# Shaping a minibinder against an archaeal nucleotidyl transferase domain

The starting design was a helical minibinder of 74 residues, set against an archaeal polymerase nucleotidyl transferase domain-containing protein.

Target sequence: MKERIKRLFFNSTLRRWHFGTLLQELKISRERLNHFLKELQNEQFVHRIKPEGKMPYYIANRETAKFRVEKRLYGLKLLEKLFEHLNSCEGITTAILFGSFARGDWSKSSDIDLFIYGDDSQVQKGIFEAQLGREIQLFTYSDPREMKKQLDPAVIPNIAKGFHITESIEPFEVRVHV

Starting design: GTKELFEELLKKLKIPPSEEMKKFMKEYEKVAKKGKFTPEESRALLRKLRRIAKLKGIILSEEINEIQDEILAQ

Structure prediction before any mutation:
Amino acid sequence: MKERIKRLFFNSTLRRWHFGTLLQELKISRERLNHFLKELQNEQFVHRIKPEGKMPYYIANRETAKFRVEKRLYGLKLLEKLFEHLNSCEGITTAILFGSFARGDWSKSSDIDLFIYGDDSQVQKGIFEAQLGREIQLFTYSDPREMKKQLDPAVIPNIAKGFHITESIEPFEVRVHV
Amino acid sequence: GTKELFEELLKKLKIPPSEEMKKFMKEYEKVAKKGKFTPEESRALLRKLRRIAKLKGIILSEEINEIQDEILAQ
């Protein structure tokens, strides 16, 4: 399926994929793979490059807005059930996704970075790590003094600008006048 | 090799000195002395390094992630 092929390119945007390697990974017919690669090429999702005297390869068209938007959306969609779970945890005041998944430049080995304000004891970390095949890093604080002590000041704005899972933005400042 | 990839990673990350980094470097050197990294050791070292970097506000670029992927492929 075309989405499975896109996933390979999302996970390794700098990798040079030979046709035979893609066949091994995807375990589909040569005819089907060629069809999907032509479609992805026509959509400008990938480039086919034929170096002189060498086997051709496919590489992600990673600098285009189309690729970047699709990759970010894909990554956030992978995390939908985790977001629902975090919103159901009674002890959590604020949950924010930050890091590569929030920015959209995640890769095959990227973990999932979560800022939590409150109590993370209800978070089913191990279950979601198994389901997603990725480590989850929890950065949990219950007190703004503790947070500022543990985190470099430059990190706080990067967390605050992340993907907000919950409605509350505690402990971050809200400027509402008027 | 794995050692060379870790040294490249450390050079690119430029994590400032800290007690956490001193502890990490002692653990890294202990594993590196053996001459070969198990997959479990590589995963554990990378996990710790990533957390230290993130606490210092260092962004893990796509190039950094590829080095990590290559380490784990060893």
């Amino acid at each position: 399926m075309k989405e499975r092929i896109k996933r390979l390119f999302f996970n390794s945007t700098l990798r040079r994929w030979h046709f035979g390697t893609l066949l091994q990974e995807l375990k589909i017919s040569r005819e089907r793979l060629n069809h999907f690669l032509k479609e992805l090429q026509n959509e400008q999702f990938v480039h086919r490059i034929k170096p002189e005297g060498k086997m051709p390869y496919y590489i992600a068209n990673r600098e285009t807005a189309k690729f970047r938007v699709e990759k970010r959306l894909y990554g956030l969609k992978l995390l939908e059930k985790l977001f629902e779970h975090l919103n159901s945890c009674e002890g959590i005041t604020t949950a924010i996704l930050f890091g590569s998944f929030a920015r959209g430049d995640w890769s095959k080995s990227s973990d999932i970075d979560l800022f939590i304000y409150g109590d993370d004891s209800q978070v089913q970390k191990g279950i979601f790590e198994a389901q997603l095949g990725r480590e989850i890093q929890l950065f949990t604080y219950s007190d703004p003094r503790e947070m500022k002590k543990q985190l470099d000041p430059a990190v706080i704005p990067n967390i605050a600008k992340g993907f907000h899972i919950t409605e509350s933005i505690e402990p971050f400042e809200v400027r509402v006048h008027v | 090799g794995t050692k060379e990839l870790f040294e490249e990673l450390l050079k690119k990350l430029k994590i400032p000195p800290s007690e956490e980094m001193k502890k990490f470097m002692k653990e890294y050197e202990k594993v590196a002395k053996k001459g070969k990294f198990t997959p479990e050791e590589s995963r554990a070292l990378l996990r710790k390094l990533r957390r230290i970097a993130k606490l210092k506000g260092i962004i893990l670029s796509e190039e950094i992630n590829e080095i990590q992927d290559e380490i784990l492929a060893q």

Binder helix 3 lay across the target's strands. Its R47 paired with target E135, R50 with D111 and E135, and K54 with D111 and D113. Binder R51 hydrogen-bonded to target Q137 and the L138 backbone, and joined K54 and L55 against target F139. On helix 4, binder N65 and D69 met the target loop bearing S107 and S109, while E62 and E66 reached target T13, R62 and L14.

All structures and effects on binding described here were computed by modelling the interface, not measured. Each mutant was built on and compared with the best design so far, called the template.

## 1. R47S/R51E/L55T/G57A

This mutant was predicted to bind much more weakly than the starting design. It could not be placed reliably on the target. The replacements removed the arginines serving target E135 and Q137 along with the leucine against F139, so no single one could be blamed.

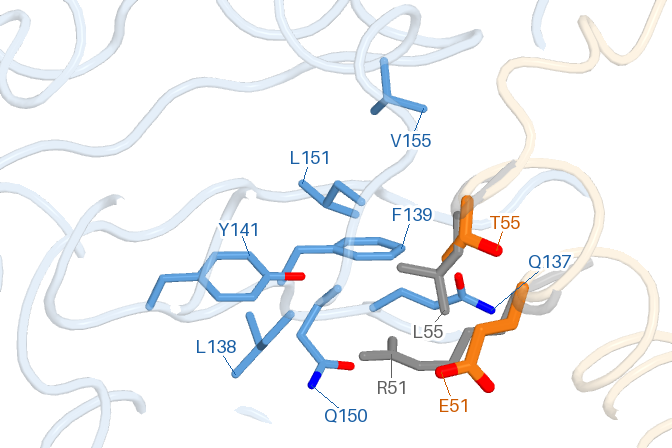
L55T and R51E near target Q137, L138 and F139, with old side chains gray, new ones orange and target residues blue. In every panel, a dashed line is a polar contact in that particular model; some don't hold up in repeat predictions, and the text doesn't count them.

## 2. R50Y

R50Y left predicted binding about the same, and the template was kept. The tyrosine gave up the arginine's salt bridges to target D111 and E135 and found no lasting partner. Those charge pairs may have contributed little, or new hydrogen bonds from binder Q68 and L60 to target S109 and R103 may have compensated.

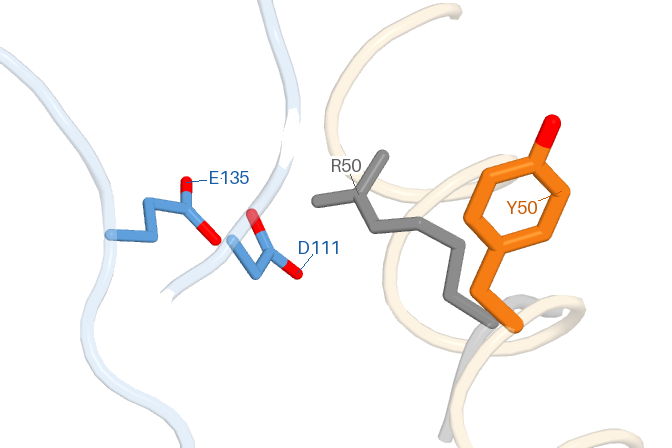
R50Y beside target D111 and E135.

## 3. I59R

With I59R, the design was predicted to bind more tightly and became the template. In the loop after binder helix 3, isoleucine had only grazed target R103, whereas arginine rested against it. The added contact may have helped, but it also brought positive charges together, leaving the gain poorly explained.

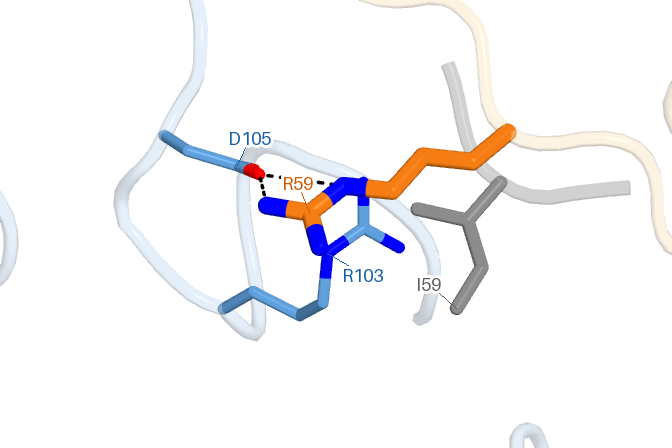
I59R near target R103 and D105.

## 4. N65Q

The N65Q mutant was predicted to bind more weakly and was dropped. Asparagine had hydrogen-bonded to target S107, and the longer glutamine reached S110 as well. Meanwhile, binder E62 left target L14 and gained a salt bridge to K71. These contacts offered no clear reason for the decline.

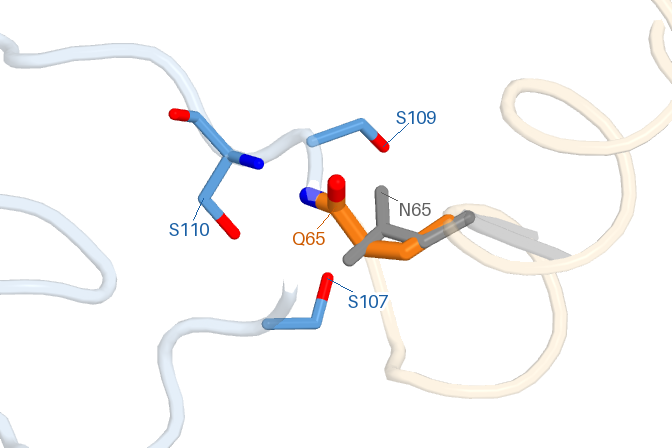
N65Q beside target S107, S109 and S110.

## 5. R50H/R51S/L55V/D69E

Much weaker binding was predicted for this combination, which had no dependable placement. It shortened the helix 3 side chains facing target D111, Q137 and F139, and lengthened the aspartate bonded to target S109. Since position 50 had tolerated tyrosine, the other replacements were likelier causes, though none was isolated.

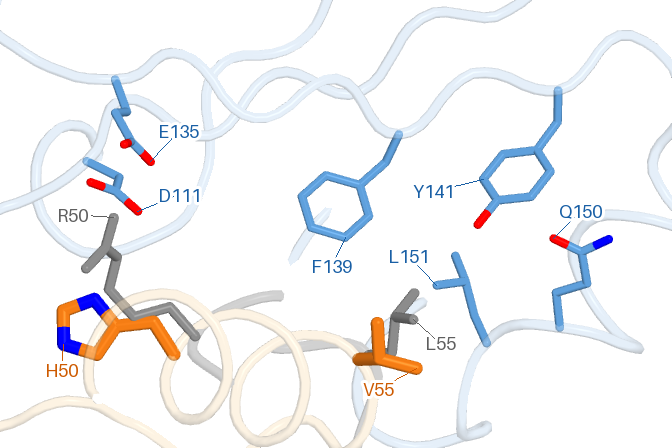
L55V and R50H near target F139, D111 and E135.

## 6. G57L

G57L alone was predicted to weaken binding greatly, and no convincing complex emerged. The glycine had made only glancing contact with target V155. Glycine can adopt backbone angles unfavorable to other residues, so leucine may have strained the binder's loop or crowded the target.

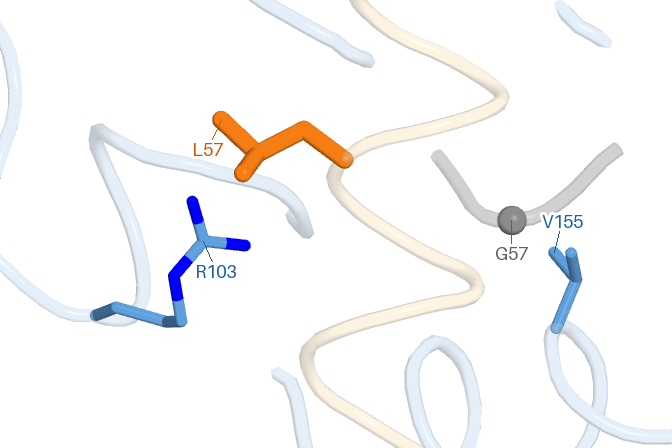
G57L near target R103 and V155, with the mutant laid onto the template's pose.

## 7. L55W

The tryptophan mutant was also predicted to bind far more weakly. Leucine had nestled against target F139, with its backbone hydrogen-bonded to that of target D152. With tryptophan, the binder's position became uncertain, suggesting that this site needed a particular fit and that a larger hydrophobic surface was no substitute.

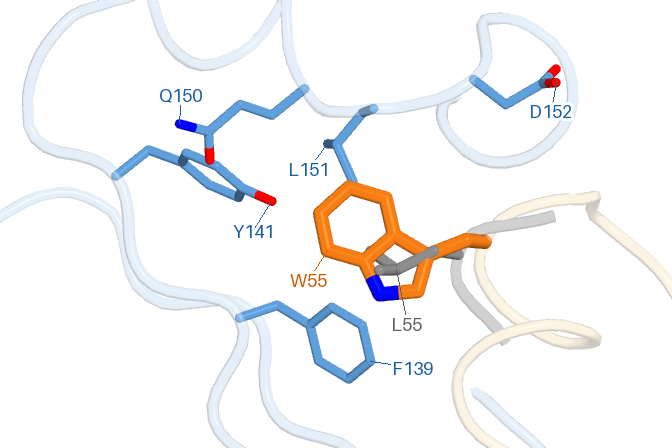
L55W near target F139, L151 and D152.

## 8. R47Y

Tighter binding was predicted for R47Y, which joined I59R in the template. The arginine's salt bridge to target E135 disappeared, while the backbone hydrogen bond to target Q137 remained. The tyrosine lay against both residues and added hydrogen bonds to target K125, Q137 and the I136 backbone. Binder R51 also settled against Q137. A broad ring with a polar tip apparently suited this strand better than a flexible charge.

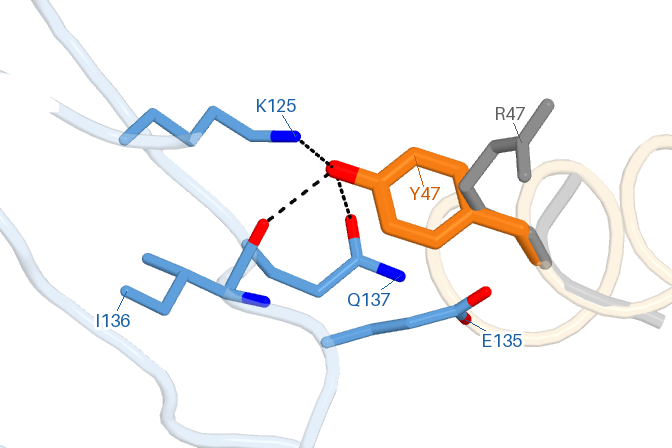
R47Y among target K125, E135, I136 and Q137.

## 9. N65Q

On the new template, N65Q was again predicted to bind more weakly. Asparagine had only brushed target S107 and S109, whereas glutamine leaned on S107 and hydrogen-bonded to it. Binder R59 also gained a salt bridge to target D105. The added contacts did not explain the result.

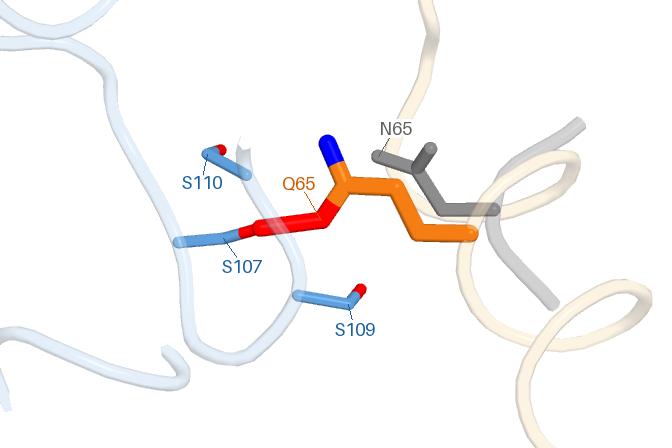
N65Q near target S107, S109 and S110.

## 10. L5N/R51Q/R59P/I67V

These replacements were predicted to weaken binding sharply, leaving no trustworthy arrangement of the complex. Binder R51 had touched target Q137, L138 and F139, which the shorter glutamine might not span. However, proline could have distorted the loop, and changes at L5 and I67, which had no consistent target partners, could have disturbed the fold.

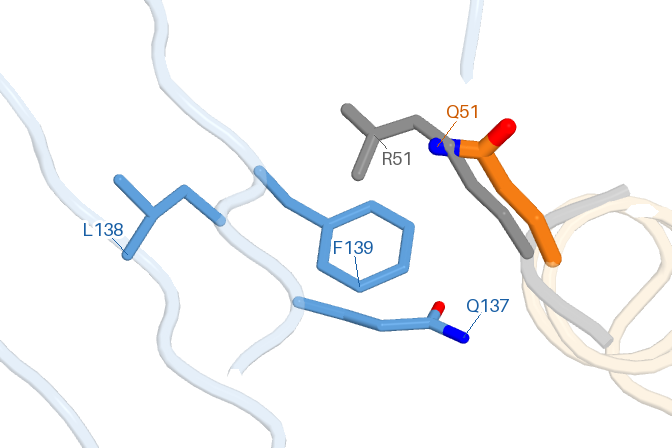
R51Q beside target Q137, L138 and F139.

## 11. T2V/E29R/Y47K/R59P

This mutant was predicted to bind much more weakly, and its docking was unresolved. Lysine removed the ring lying on target E135 and Q137, and proline again displaced the arginine beside target R103. Binder T2 and E29 had made no regular target contact, but individual effects could not be separated.

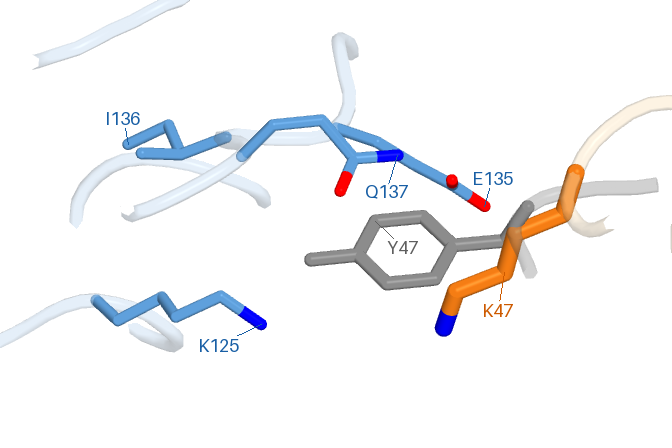
Y47K near target K125, E135, I136 and Q137.

## 12. K54I/R59I/L60F/N65Q

Together, these replacements were predicted to bind much more tightly, and all entered the template. At position 54, lysine's salt bridges to target D111 and D113 gave way to isoleucine's contact with target F98 and F139, a plausible match of hydrocarbon to aromatic rings. Restoring I59 removed the like charge beside target R103, which both I59 and F60 touched only lightly.

Binder Q65 now hydrogen-bonded to target S107 and S110 and to the D105 and S107 backbones. Binder R50 exchanged target E135 for S109, and L55 lost its backbone bond to target D152. No replacement could take sole credit, although glutamine's earlier losses suggested that its value depended on its surroundings.

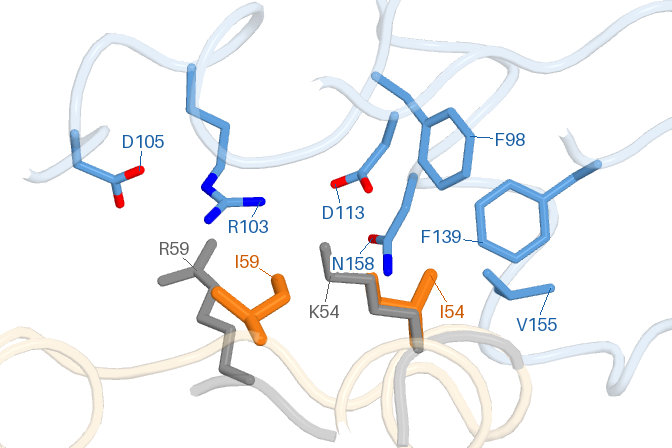
K54I and R59I near target F98, F139, D113 and R103.

## 13. L55F

Phenylalanine at position 55 was predicted to make binding much weaker. It kept leucine's contact with target F139 and added L151. Despite some gains elsewhere, binder Y47 lost its hydrogen bond to the target I136 backbone, and R50 lost those to target S109. The ring may have nudged helix 3 out of place.

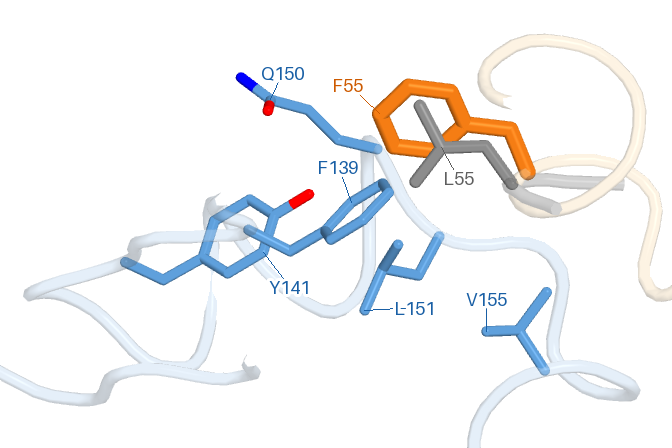
L55F near target F139, Y141 and L151.

## 14. D69V

The D69V mutant was predicted to bind far more weakly and lacked a well-defined position on the target. Aspartate had rested against target K108 and hydrogen-bonded to S107 and S109, including the S109 backbone. Valine's side chain cannot accept hydrogen bonds, so this polar loop probably lost an anchor.

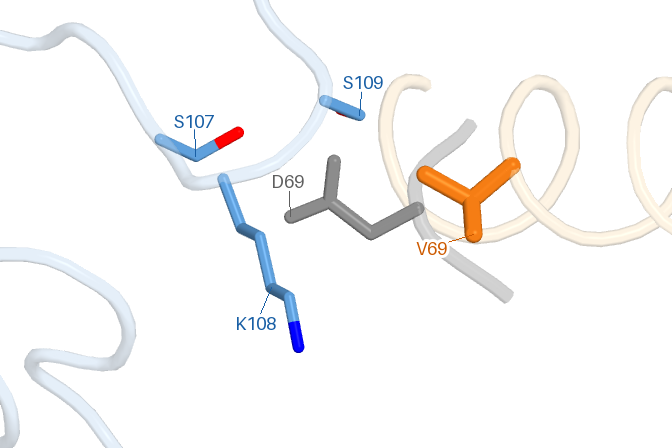
D69V beside target S107, K108 and S109.

## 15. R43H/I59Q/Q65R/E66M

Predicted binding was much weaker with this set. Binder H43 and M66 had looser contact with target E135 and L14 than their predecessors, while Q59 remained peripheral. R65 formed a salt bridge to target D105, but abandoned the hydrogen bonds to S107 and S110 and approached the positive R103. Binder R50 and D69 also lost bonds to this serine-rich loop, a plausible but unisolated cause.

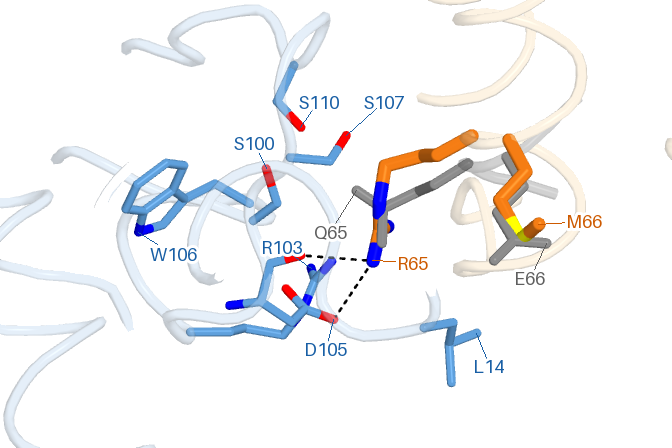
Q65R and E66M near target L14, R103, D105, S107 and S110.

## 16. Q65L

Q65L by itself was predicted to bind much more weakly. Leucine still lay against target S107 but lost glutamine's hydrogen bonds to D105, S107 and S110. Binder R50 also let go of target S109 and paired with D113. In this template, the amide appeared to supply something that similar bulk could not.

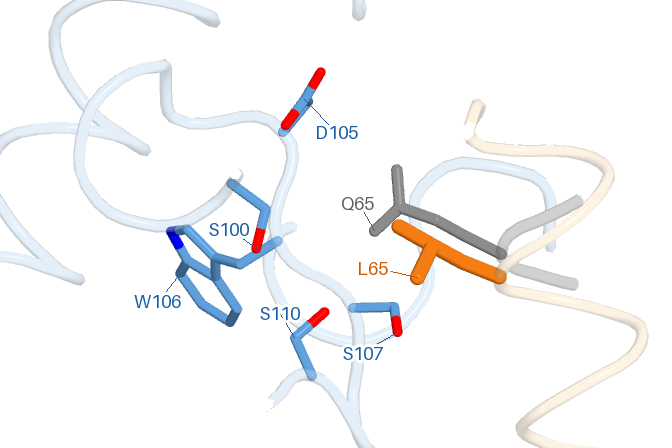
Q65L near target D105, S107 and S110.

## 17. L55E

For L55E, the prediction was much weaker binding. Glutamate touched target F139, as leucine had, reached L151 and restored the backbone bond to D152. Placing a charge among hydrophobic side chains probably cost more than these contacts returned. Like the aromatic replacements, it seemed a poorer match for the site than leucine.

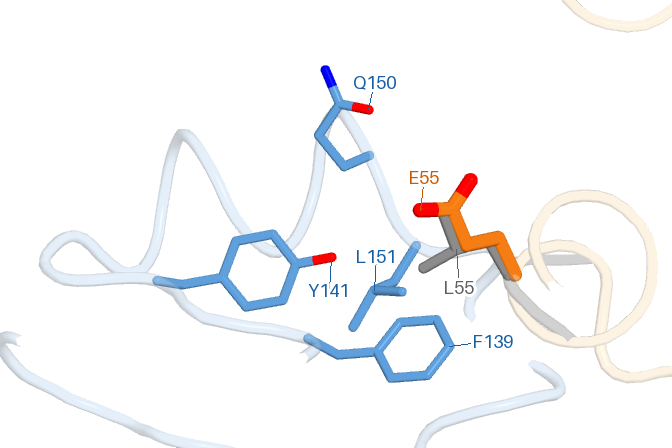
L55E near target F139, Y141 and L151.

## The resulting design

Mutant 12 was the best overall, differing from the start by R47Y/K54I/L60F/N65Q. Its interface was modelled with confidence, and it was predicted to bind much more tightly than the starting design.

Final design: GTKELFEELLKKLKIPPSEEMKKFMKEYEKVAKKGKFTPEESRALLYKLRRIAILKGIIFSEEIQEIQDEILAQ

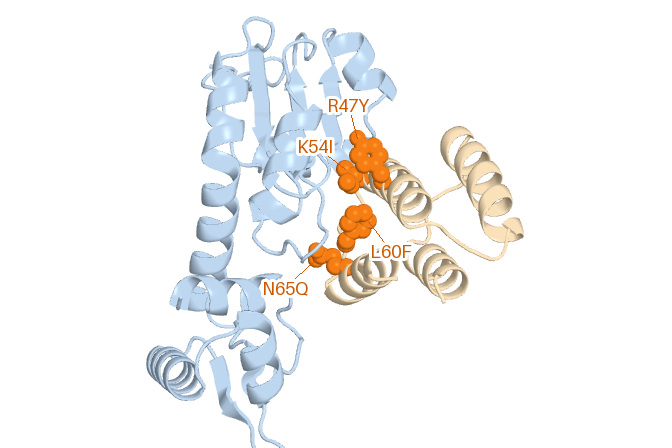
The final complex, with the target pale blue, the binder pale orange and side chains that differ from the start as orange spheres.

## What the target wants from a binder

On helix 3, the predictions favored tyrosine at binder position 47, against target E135 to Q137, and leucine at 55, against target F139. Aromatic or charged substitutes at 55 fared badly. The best design also placed I54 against target F98 and F139 and kept R51 bonded to the strand, although neither was tested alone. Salt bridges from helix 3 appeared less important than fit.

On helix 4, the predictions favored hydrogen-bonding side chains facing the target loop from D105 to S110: aspartate at binder position 69 and glutamine at 65, the latter only in company with I54, I59 and F60. They argued against hydrophobic residues at 65 or 69, against bulk in place of binder G57, and against judging a replacement only by the contacts it adds.